The surface that the nanobody covered on its target, a bacterial DUF493 domain-containing protein, was made up of helices, strands and the loops adjoining them. It ran from the N-terminal helix to a neighbouring β-sheet, and took in a helix and loop near the C-terminus.

The target sequence was: MDEKKLNQLKAVLDETMEWPSPYVFKFIVPVDQKESLIALVGDADVSFRPSKKGNYMSITVKKHLQSSEDVITIYLRVSSIEGIISL

The starting design was: QVQLVESGGGLVQPGGSLRLSCAASGISISDSYVGWYRQAPGKQRELVARSHTGVSPTYADSVKGRFTISRDNDKSTVYLQMNSLKPEDTAVYYCNILSIRGGYEYYTVSWGQGTQVTVSS

Here is the predicted structure of the unmutated complex.
């Protein structure tokens, strides 16, 4: 987890977006981590698409957030998932 | 190198319409946040409209129902249709594109040079 890059993203979001706002996250997770991701992102519009081999899922999370801090919080939470890739 | 060029500004009477265009080169806009901002003399730049694929656009309260953001991903162009223009819409209008890749690891923020919109009082 690179805190410097997260803080830089937070600053860019505060400059370019107004809050509250819908925000889109994209992840790739191992299939057996689907429920873990759902639990960690909370109330959100979540859609899934399995990989060609079926070992991973592509996940799009659309969530209404109150601030750029909420974006950072979601990234920090989901970082606990082994094998997760943020897109 | 990402480059944004706005066009379509001009002088218009109250109640009139303009369509702004923002041509982007060096970036795909299909997975980017695209937006229009404006800045009147002596004021801070404010968000007018923002769009991302698959999410309903957001608008400043002052322009809701009058302005529509749209995009043509094949032409890498973002549009702002401005109807029922008022003198308070007079400003320089800027296109902005925020592209985020690898979650938070890579991002590009690009601004255009602006196009003047003047609504006669």
């Amino acid at each position: 987890m690179d805190e410097k890059k997260l803080n830089q993203l937070k600053a860019v979001l505060d400059e370019t977006m107004e809050w509250p706002s819908p925000y889109v996250f994209k992840f790739i997770v191992p299939v057996d981590q689907k429920e873990s991701l759902i639990a960690l992102v909370g109330d959100a519009d979540v859609s899934f698409r399995p990989s060609k081999k079926g070992n991973y899922m592509s996940i799009t999370v659309k969530k209404h957030l109150q601030s750029s801090e909420d974006v950072i919080t979601i990234y920090l939470r989901v970082s606990s998932i082994e094998g997760i890739i943020s897109l | 190198q990402v480059q944004l060029v706005e066009s379509g500004g001009g002088l218009v009477q109250p109640g009139g319409s303009l369509r702004l265009s923002c041509a982007a080169s060096g970036i795909s806009i299909s997975d980017s946040y695209v937006g229009w901002y404006r800045q009147a003399p002596g004021k801070q730049r404010e968000l007018v409209a923002r769009s991302h694929t698959g999410v309903s656009p957001t608008y400043a309260d002052s322009v809701k129902g009058r302005f529509t953001i749209s995009r043509d991903n094949d032409k890498s162009t973002v549009y702002l249709q401005m109807n029922s223009l008022k003198p308070e819409d007079t400003a320089v209008y800027y296109c902005n594109i925020l592209s985020i890749r690898g979650g938070y690891e890579y991002y590009t923020v690009s601004w255009g040079q602006g196009t003047q919109v003047t609504v006669s009082s």

Residues are numbered sequentially along each chain, without an antibody numbering scheme. All structures and outcomes described here were computed, and none has been checked by experiment.

At the outset, the binder's CDR3 lay against target helix residues K5, L6, L9, V12 and Y75, and made backbone hydrogen bonds to the terminal S86 and L87. CDR1 and CDR2 covered target M17 and the strand residues P22, Y23, V24, K26 and K62, while framework residues met T16 and E18. Each step mutated the best design so far, called the reference, and was compared with it. Mutated positions always belong to the binder.

The first step, Y107->V in CDR3, had a positive predicted effect. The tyrosine had rested on target Q8 and V12, whereas valine lay against L9 and V12, and binder I100 gained a contact with target Y23. A compact aliphatic side chain probably suited this nonpolar part of the helix better than a large ring. The variant became the reference.

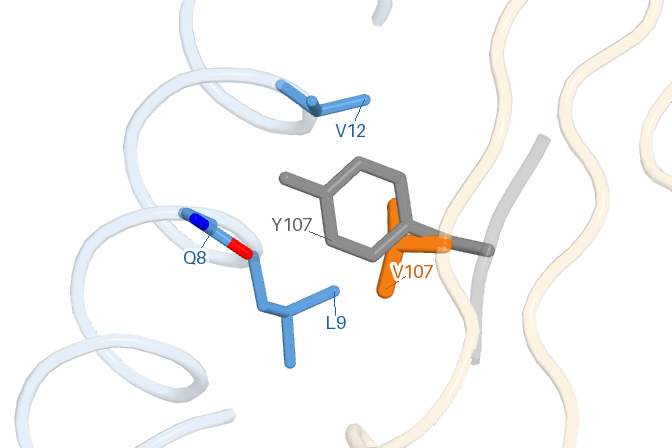
Y107->V is shown beside target Q8, L9 and V12, with the old side chain in gray, the new one in orange and target residues in blue, as in all close-ups. Dashes in these pictures mark polar contacts in a single prediction; the text goes by what most predictions agree on, which may be fewer bonds.

With G54->Q in CDR2, predicted binding was essentially unchanged. Glutamine preserved the glycine's backbone hydrogen bond to target K62 and added packing against V24 and K62. However, binder Y33 lost touch with target M17, and binder I100 with target Y23. These losses may have cancelled the gain, and glycine was kept.

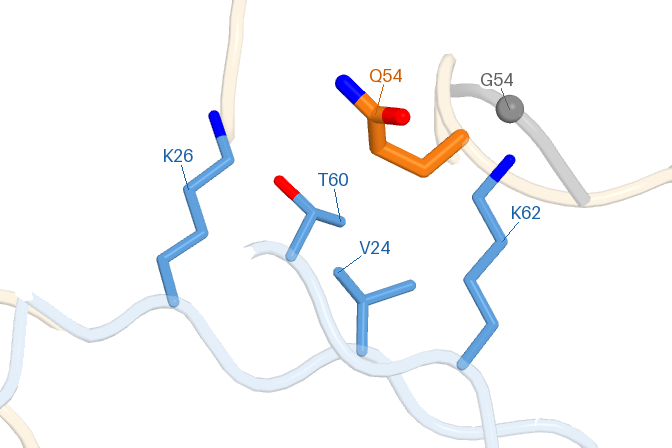
G54->Q is shown with target V24, K26, T60 and K62.

G103->Y in CDR3 underperformed in silico. The glycine backbone had formed hydrogen bonds with target Y75, S86 and L87, and a bulky side chain may have disturbed this close approach in the loop as it then stood. The variant could not be placed reliably on the target, so the cause remained uncertain, and the mutation was dropped.

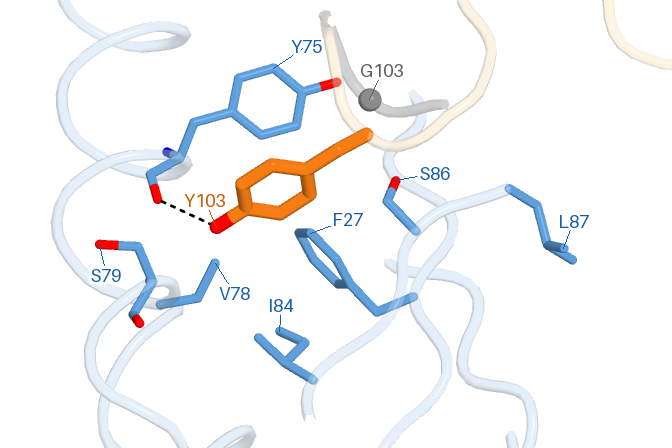
G103->Y is shown with target F27, Y75, V78, S79, I84, S86 and L87.

Next door, Y104->L produced a far poorer predicted binder. The tyrosine had spanned target K5, L6, L9 and Y75, joining two helical segments. No dependable binding geometry emerged with leucine, which suggested that hydrophobicity alone was insufficient and that the reach and flat face of an aromatic ring mattered. The reference stood.

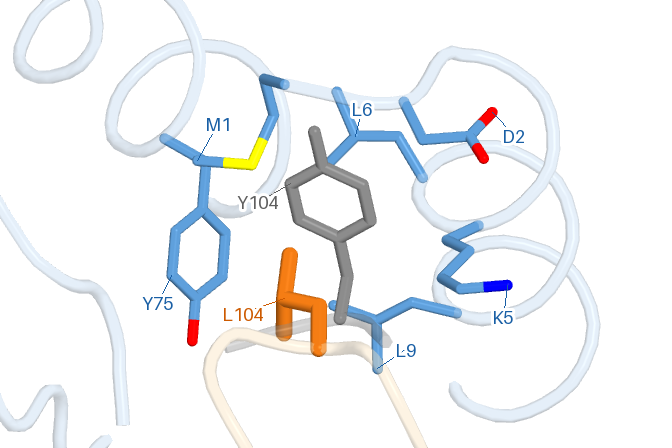
Y104->L is shown with target M1, D2, K5, L6, L9 and Y75.

The combination of H52->L and T53->S in CDR2 with G103->A in CDR3 had a negative predicted effect. In the reference, H52 leaned on target V24, T53 only grazed it, and G103 supplied its backbone hydrogen bonds. The variant's position on the target was uncertain, and the loss could not be assigned to any one mutation. None was retained.

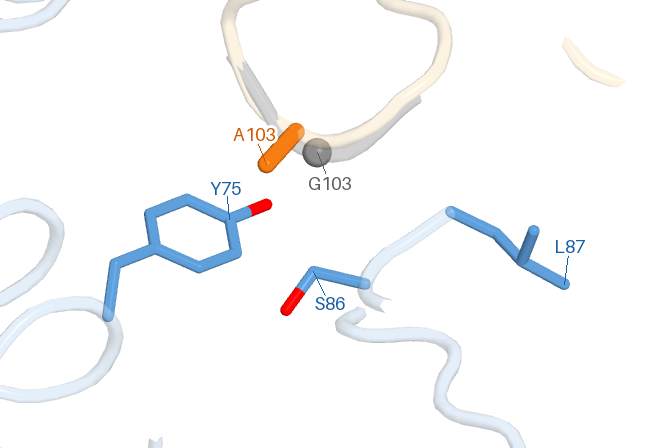
G103->A is shown with target Y75, S86 and L87.

V55->L in CDR2 outperformed the reference in silico. Valine had touched target P22 and K62, and leucine kept both while extending to Y23 and V24. Its extra length apparently let it cover more of the nonpolar strand surface without adding a polar group. This design became the new reference.

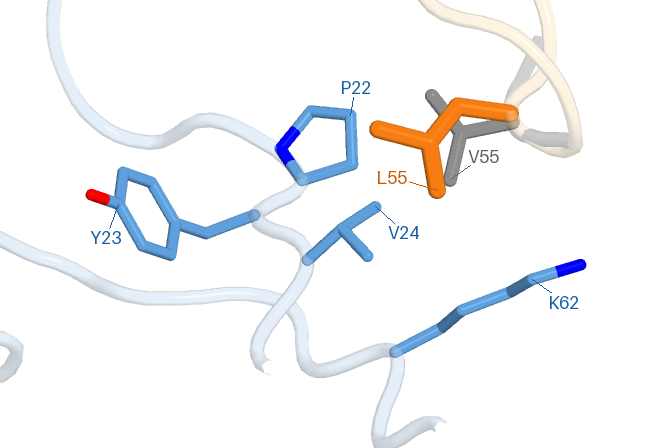
V55->L is shown with target P22, Y23, V24 and K62.

Introduced together in CDR3, G103->F, Y104->W and V109->M gave a better predicted binder. In place of the glycine's backbone hydrogen bonds, F103 nestled among target F27, Y75, V78, S79, I84 and S86, a largely hydrophobic pocket, while binder G102 took up a backbone bond to S86. W104 kept the tyrosine's contacts with target L6 and Y75 but exchanged K5 and L9 for L76 and S79. M109 covered target V12 and T16, as valine had. Elsewhere, binder I100 reached target Y75, and binder L98 shifted from target M17 to V12.

The loop thus seemed to have reseated itself around its aromatic residues, although the gain could not be apportioned among the mutations. Tyrosine alone at 103 had underperformed, perhaps because its hydroxyl was ill suited to the pocket, or because a ring there needed the accompanying changes. All three mutations were carried forward.

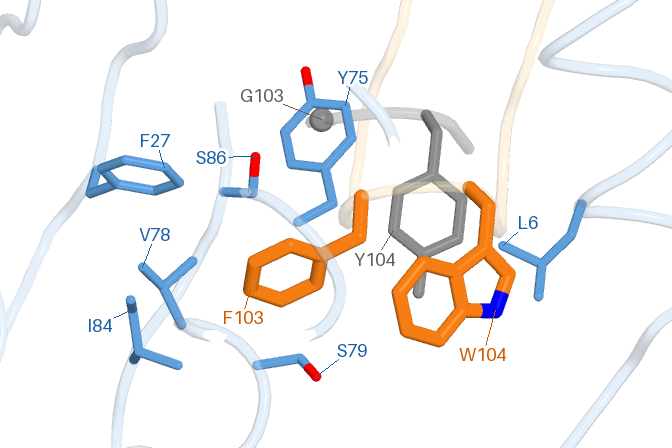
G103->F and Y104->W are shown with target L6, F27, Y75, V78, S79, I84 and S86.

The predicted effect of Y33->L, L55->H and E105->D, one mutation in each CDR, was strongly negative. Y33 had packed against target M17 and Y23 and hydrogen-bonded to the V24 backbone, L55 had covered the strand patch, and E105 had held target K5 through a salt bridge and a backbone hydrogen bond. Removing a ring, placing a polar residue on that patch or shortening the acid could each have been costly. The modelled complex was too uncertain to tell, and the set was discarded.

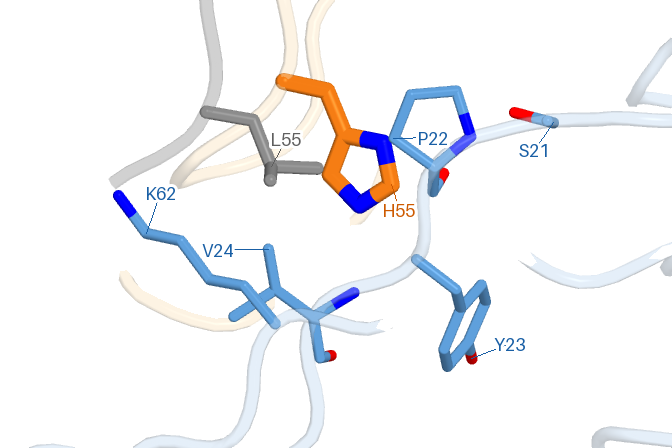
L55->H is shown with target S21, P22, Y23, V24 and K62.

R50->N in CDR2, combined with F103->W and W104->R in CDR3, also underperformed by a wide margin in silico. R50 had lain against target M17 and hydrogen-bonded to S21, whereas the shorter asparagine only brushed T16 and M17. W103 sat outside the phenylalanine's pocket, against target D2, K5, L6 and Y75, and R104 replaced the tryptophan's packing with a backbone hydrogen bond to K5. Binder E105 lost its bonds to target K5 and binder I100 its contact with target Y75, although binder M109 gained one with target E15. Vacating the pocket and putting a charge at a hydrophobic position were plausible causes, but neither was isolated. The reference was retained.

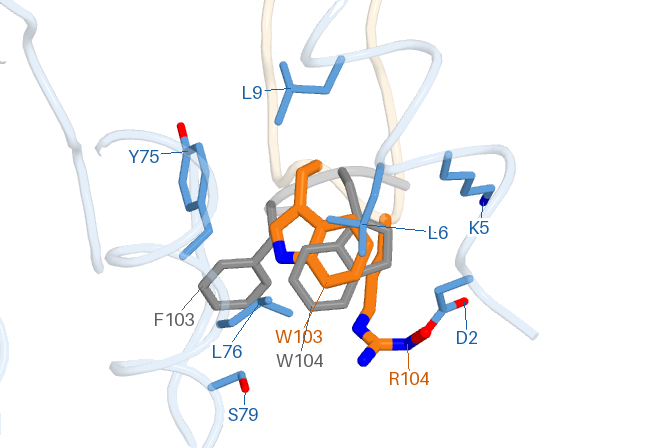
F103->W and W104->R are shown with target D2, K5, L6, L9, Y75, L76 and S79.

On its own, F103->Q made the design a much poorer predicted binder. Glutamine still touched target Y75 and S86 and hydrogen-bonded to the latter, but it gave up F27, V78, S79 and I84. Neighbouring contacts went too, as binder I100 left target Y75, W104 left S79 and E105 lost its salt bridge to K5. Binder D31 gained packing on target K26. This single mutation indicated that F103 anchored the remodelled loop and that a hydrogen bond could not replace its nonpolar burial. Phenylalanine stayed.

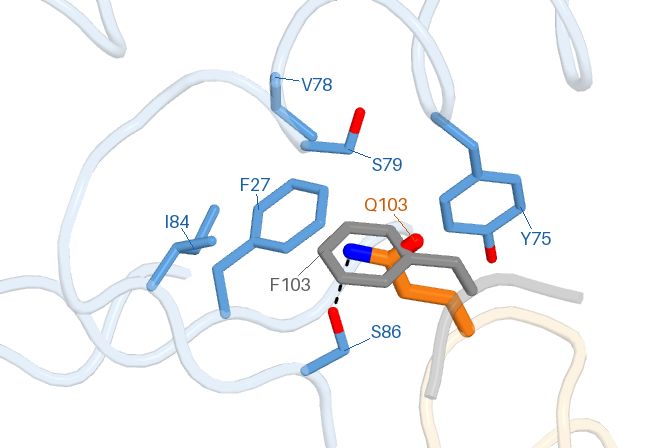
F103->Q is shown with target F27, Y75, V78, S79, I84 and S86.

T53->F in CDR2 was neutral in silico. Threonine had grazed target V24, and phenylalanine did little more, skimming V24 and K26. The ring apparently found nothing to fill at this edge of the interface, and it was not adopted.

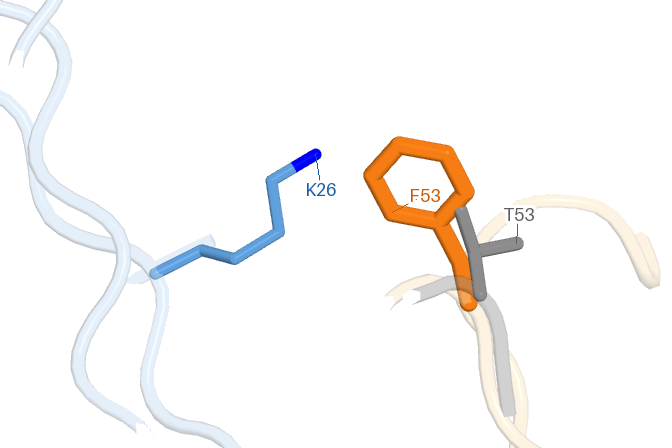
T53->F is shown with target K26.

Y33->I in CDR1 left predicted binding about where it was. Isoleucine kept the packing on target M17 and Y23 but could not form the tyrosine's hydrogen bond to the V24 backbone. Binder H52 and M109 gained contacts with target Y23 and E15, respectively, while framework residues Y37, L47 and W111 lost interactions with target T16, E18 and E15. The hydrogen bond therefore appeared dispensable, but with no net benefit the reference was unchanged.

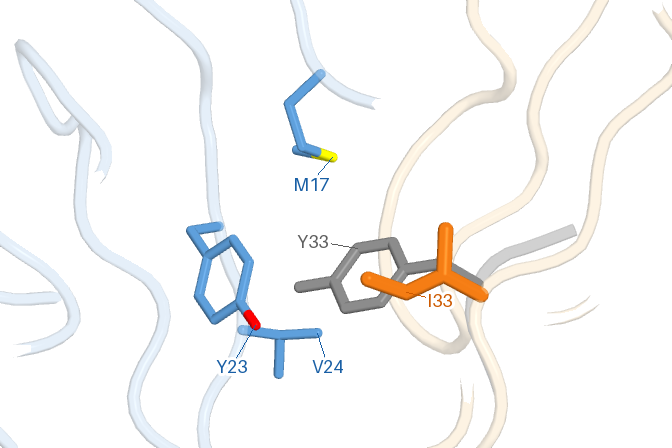
Y33->I is shown with target M17, Y23 and V24.

At the same position, Y33->W had a positive predicted effect. Like isoleucine, tryptophan lost the hydrogen bond to target V24 and packed against M17 and Y23. The contacts alone did not explain the difference, though the broad indole may have covered the methionine and tyrosine more completely. The variant became the reference.

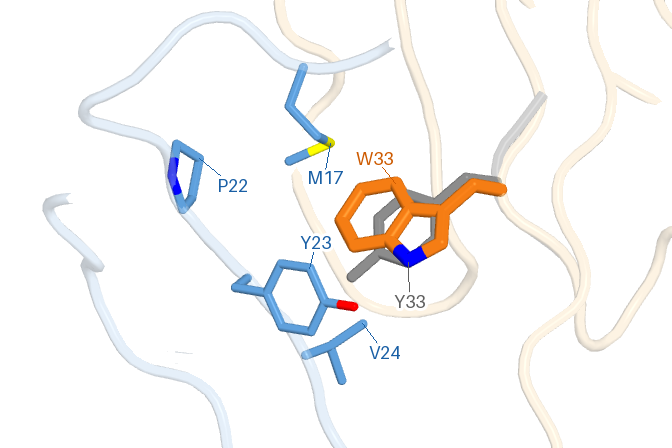
Y33->W is shown with target M17, P22, Y23 and V24.

H52->V in CDR2 fell far below the reference in silico. Histidine had packed against target V24, and with valine no trustworthy placement of the binder was obtained. So large a loss was hard to explain from that contact, and the histidine may also have supported the shape of CDR2. Its earlier replacement by leucine, in a combination that underperformed, was consistent with this. H52 was kept.

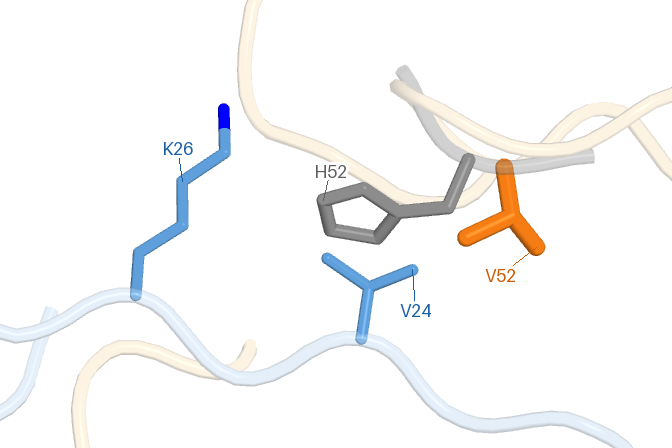
H52->V is shown with target V24 and K26.

D31->P in CDR1 made no appreciable difference to predicted binding. The aspartate had formed a salt bridge with target K26 in the starting design but by now scarcely reached it, and proline made no persistent contact with the target. There was seemingly little to lose here, and the reference remained in place.

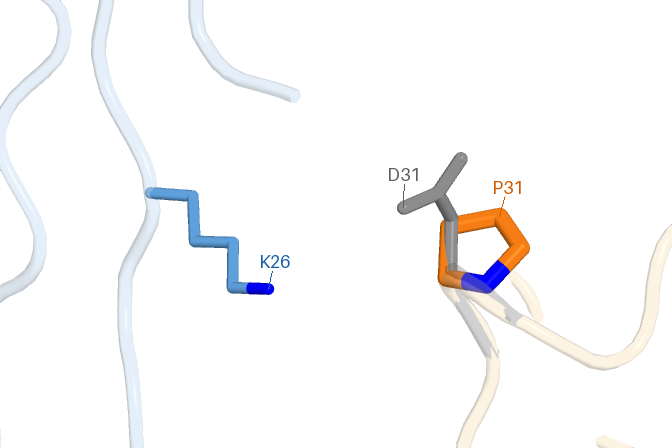
D31->P is shown with target K26.

T53->E in CDR2 performed on a par with the reference in silico. Both residues only skirted target V24 and K26, and the glutamate formed no salt bridge with the lysine. As with phenylalanine, the position seemed too peripheral for its chemistry to matter, and threonine was retained.

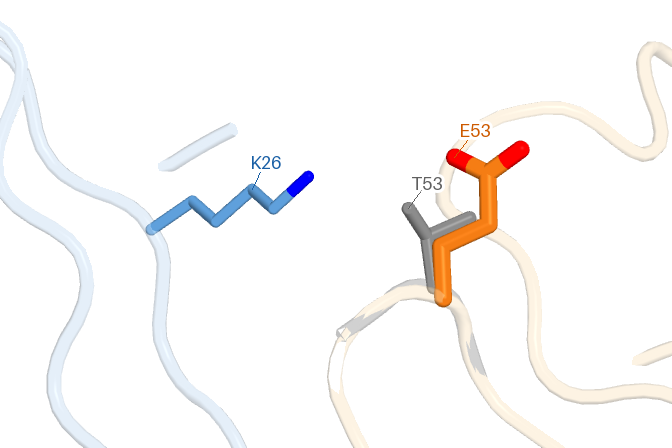
T53->E is shown with target K26.

The best design overall was the reference established by Y33->W, which also carried V55->L, G103->F, Y104->W, Y107->V and V109->M. It was a far better predicted binder than the starting design, and its interface was modelled with confidence.

Its sequence was: QVQLVESGGGLVQPGGSLRLSCAASGISISDSWVGWYRQAPGKQRELVARSHTGLSPTYADSVKGRFTISRDNDKSTVYLQMNSLKPEDTAVYYCNILSIRGFWEYVTMSWGQGTQVTVSS

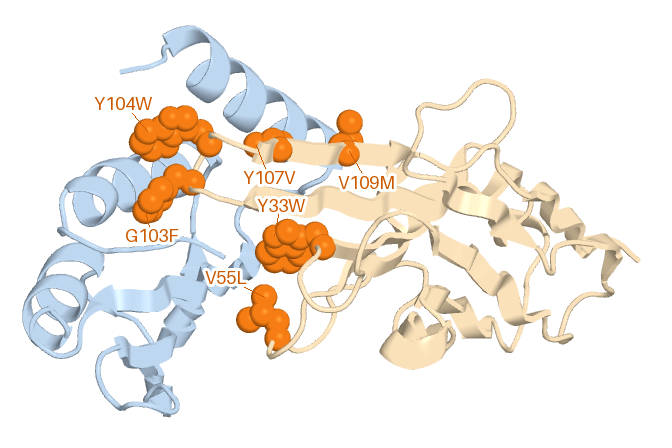
The final complex is shown with the target in pale blue, the binder in pale orange and the side chains that differ from the starting design as orange spheres.

Taken together, the predictions favored a binder that matched this target's nonpolar patches in size and shape. In CDR3, they favored phenylalanine at 103, in the pocket lined by target F27, Y75, V78 and I84, paired with a large aromatic residue at 104 against L6, Y75 and L76. Along the N-terminal helix, a small aliphatic residue was preferred at 107, with binder L98, I100 and M109 completing the cover of target L9, V12 and T16. On the strand side, the preferred residues were tryptophan at 33 over target M17 and Y23, histidine at 52 on V24, and leucine at 55 across P22 to V24 and K62.

Polar contacts bordered these patches, including salt bridges from binder E105 to target K5 and from R45 to E15, and backbone hydrogen bonds from binder G54 to target K62 and from G102 to S86, although their individual worth was not isolated. The substitutions tried at 31, 53 and 54 offered no predicted gain. The predictions argued against putting a polar side chain in the pocket at 103, introducing tyrosine there without other changes, giving up the aromatic ring at 104, and replacing H52 with a small aliphatic residue.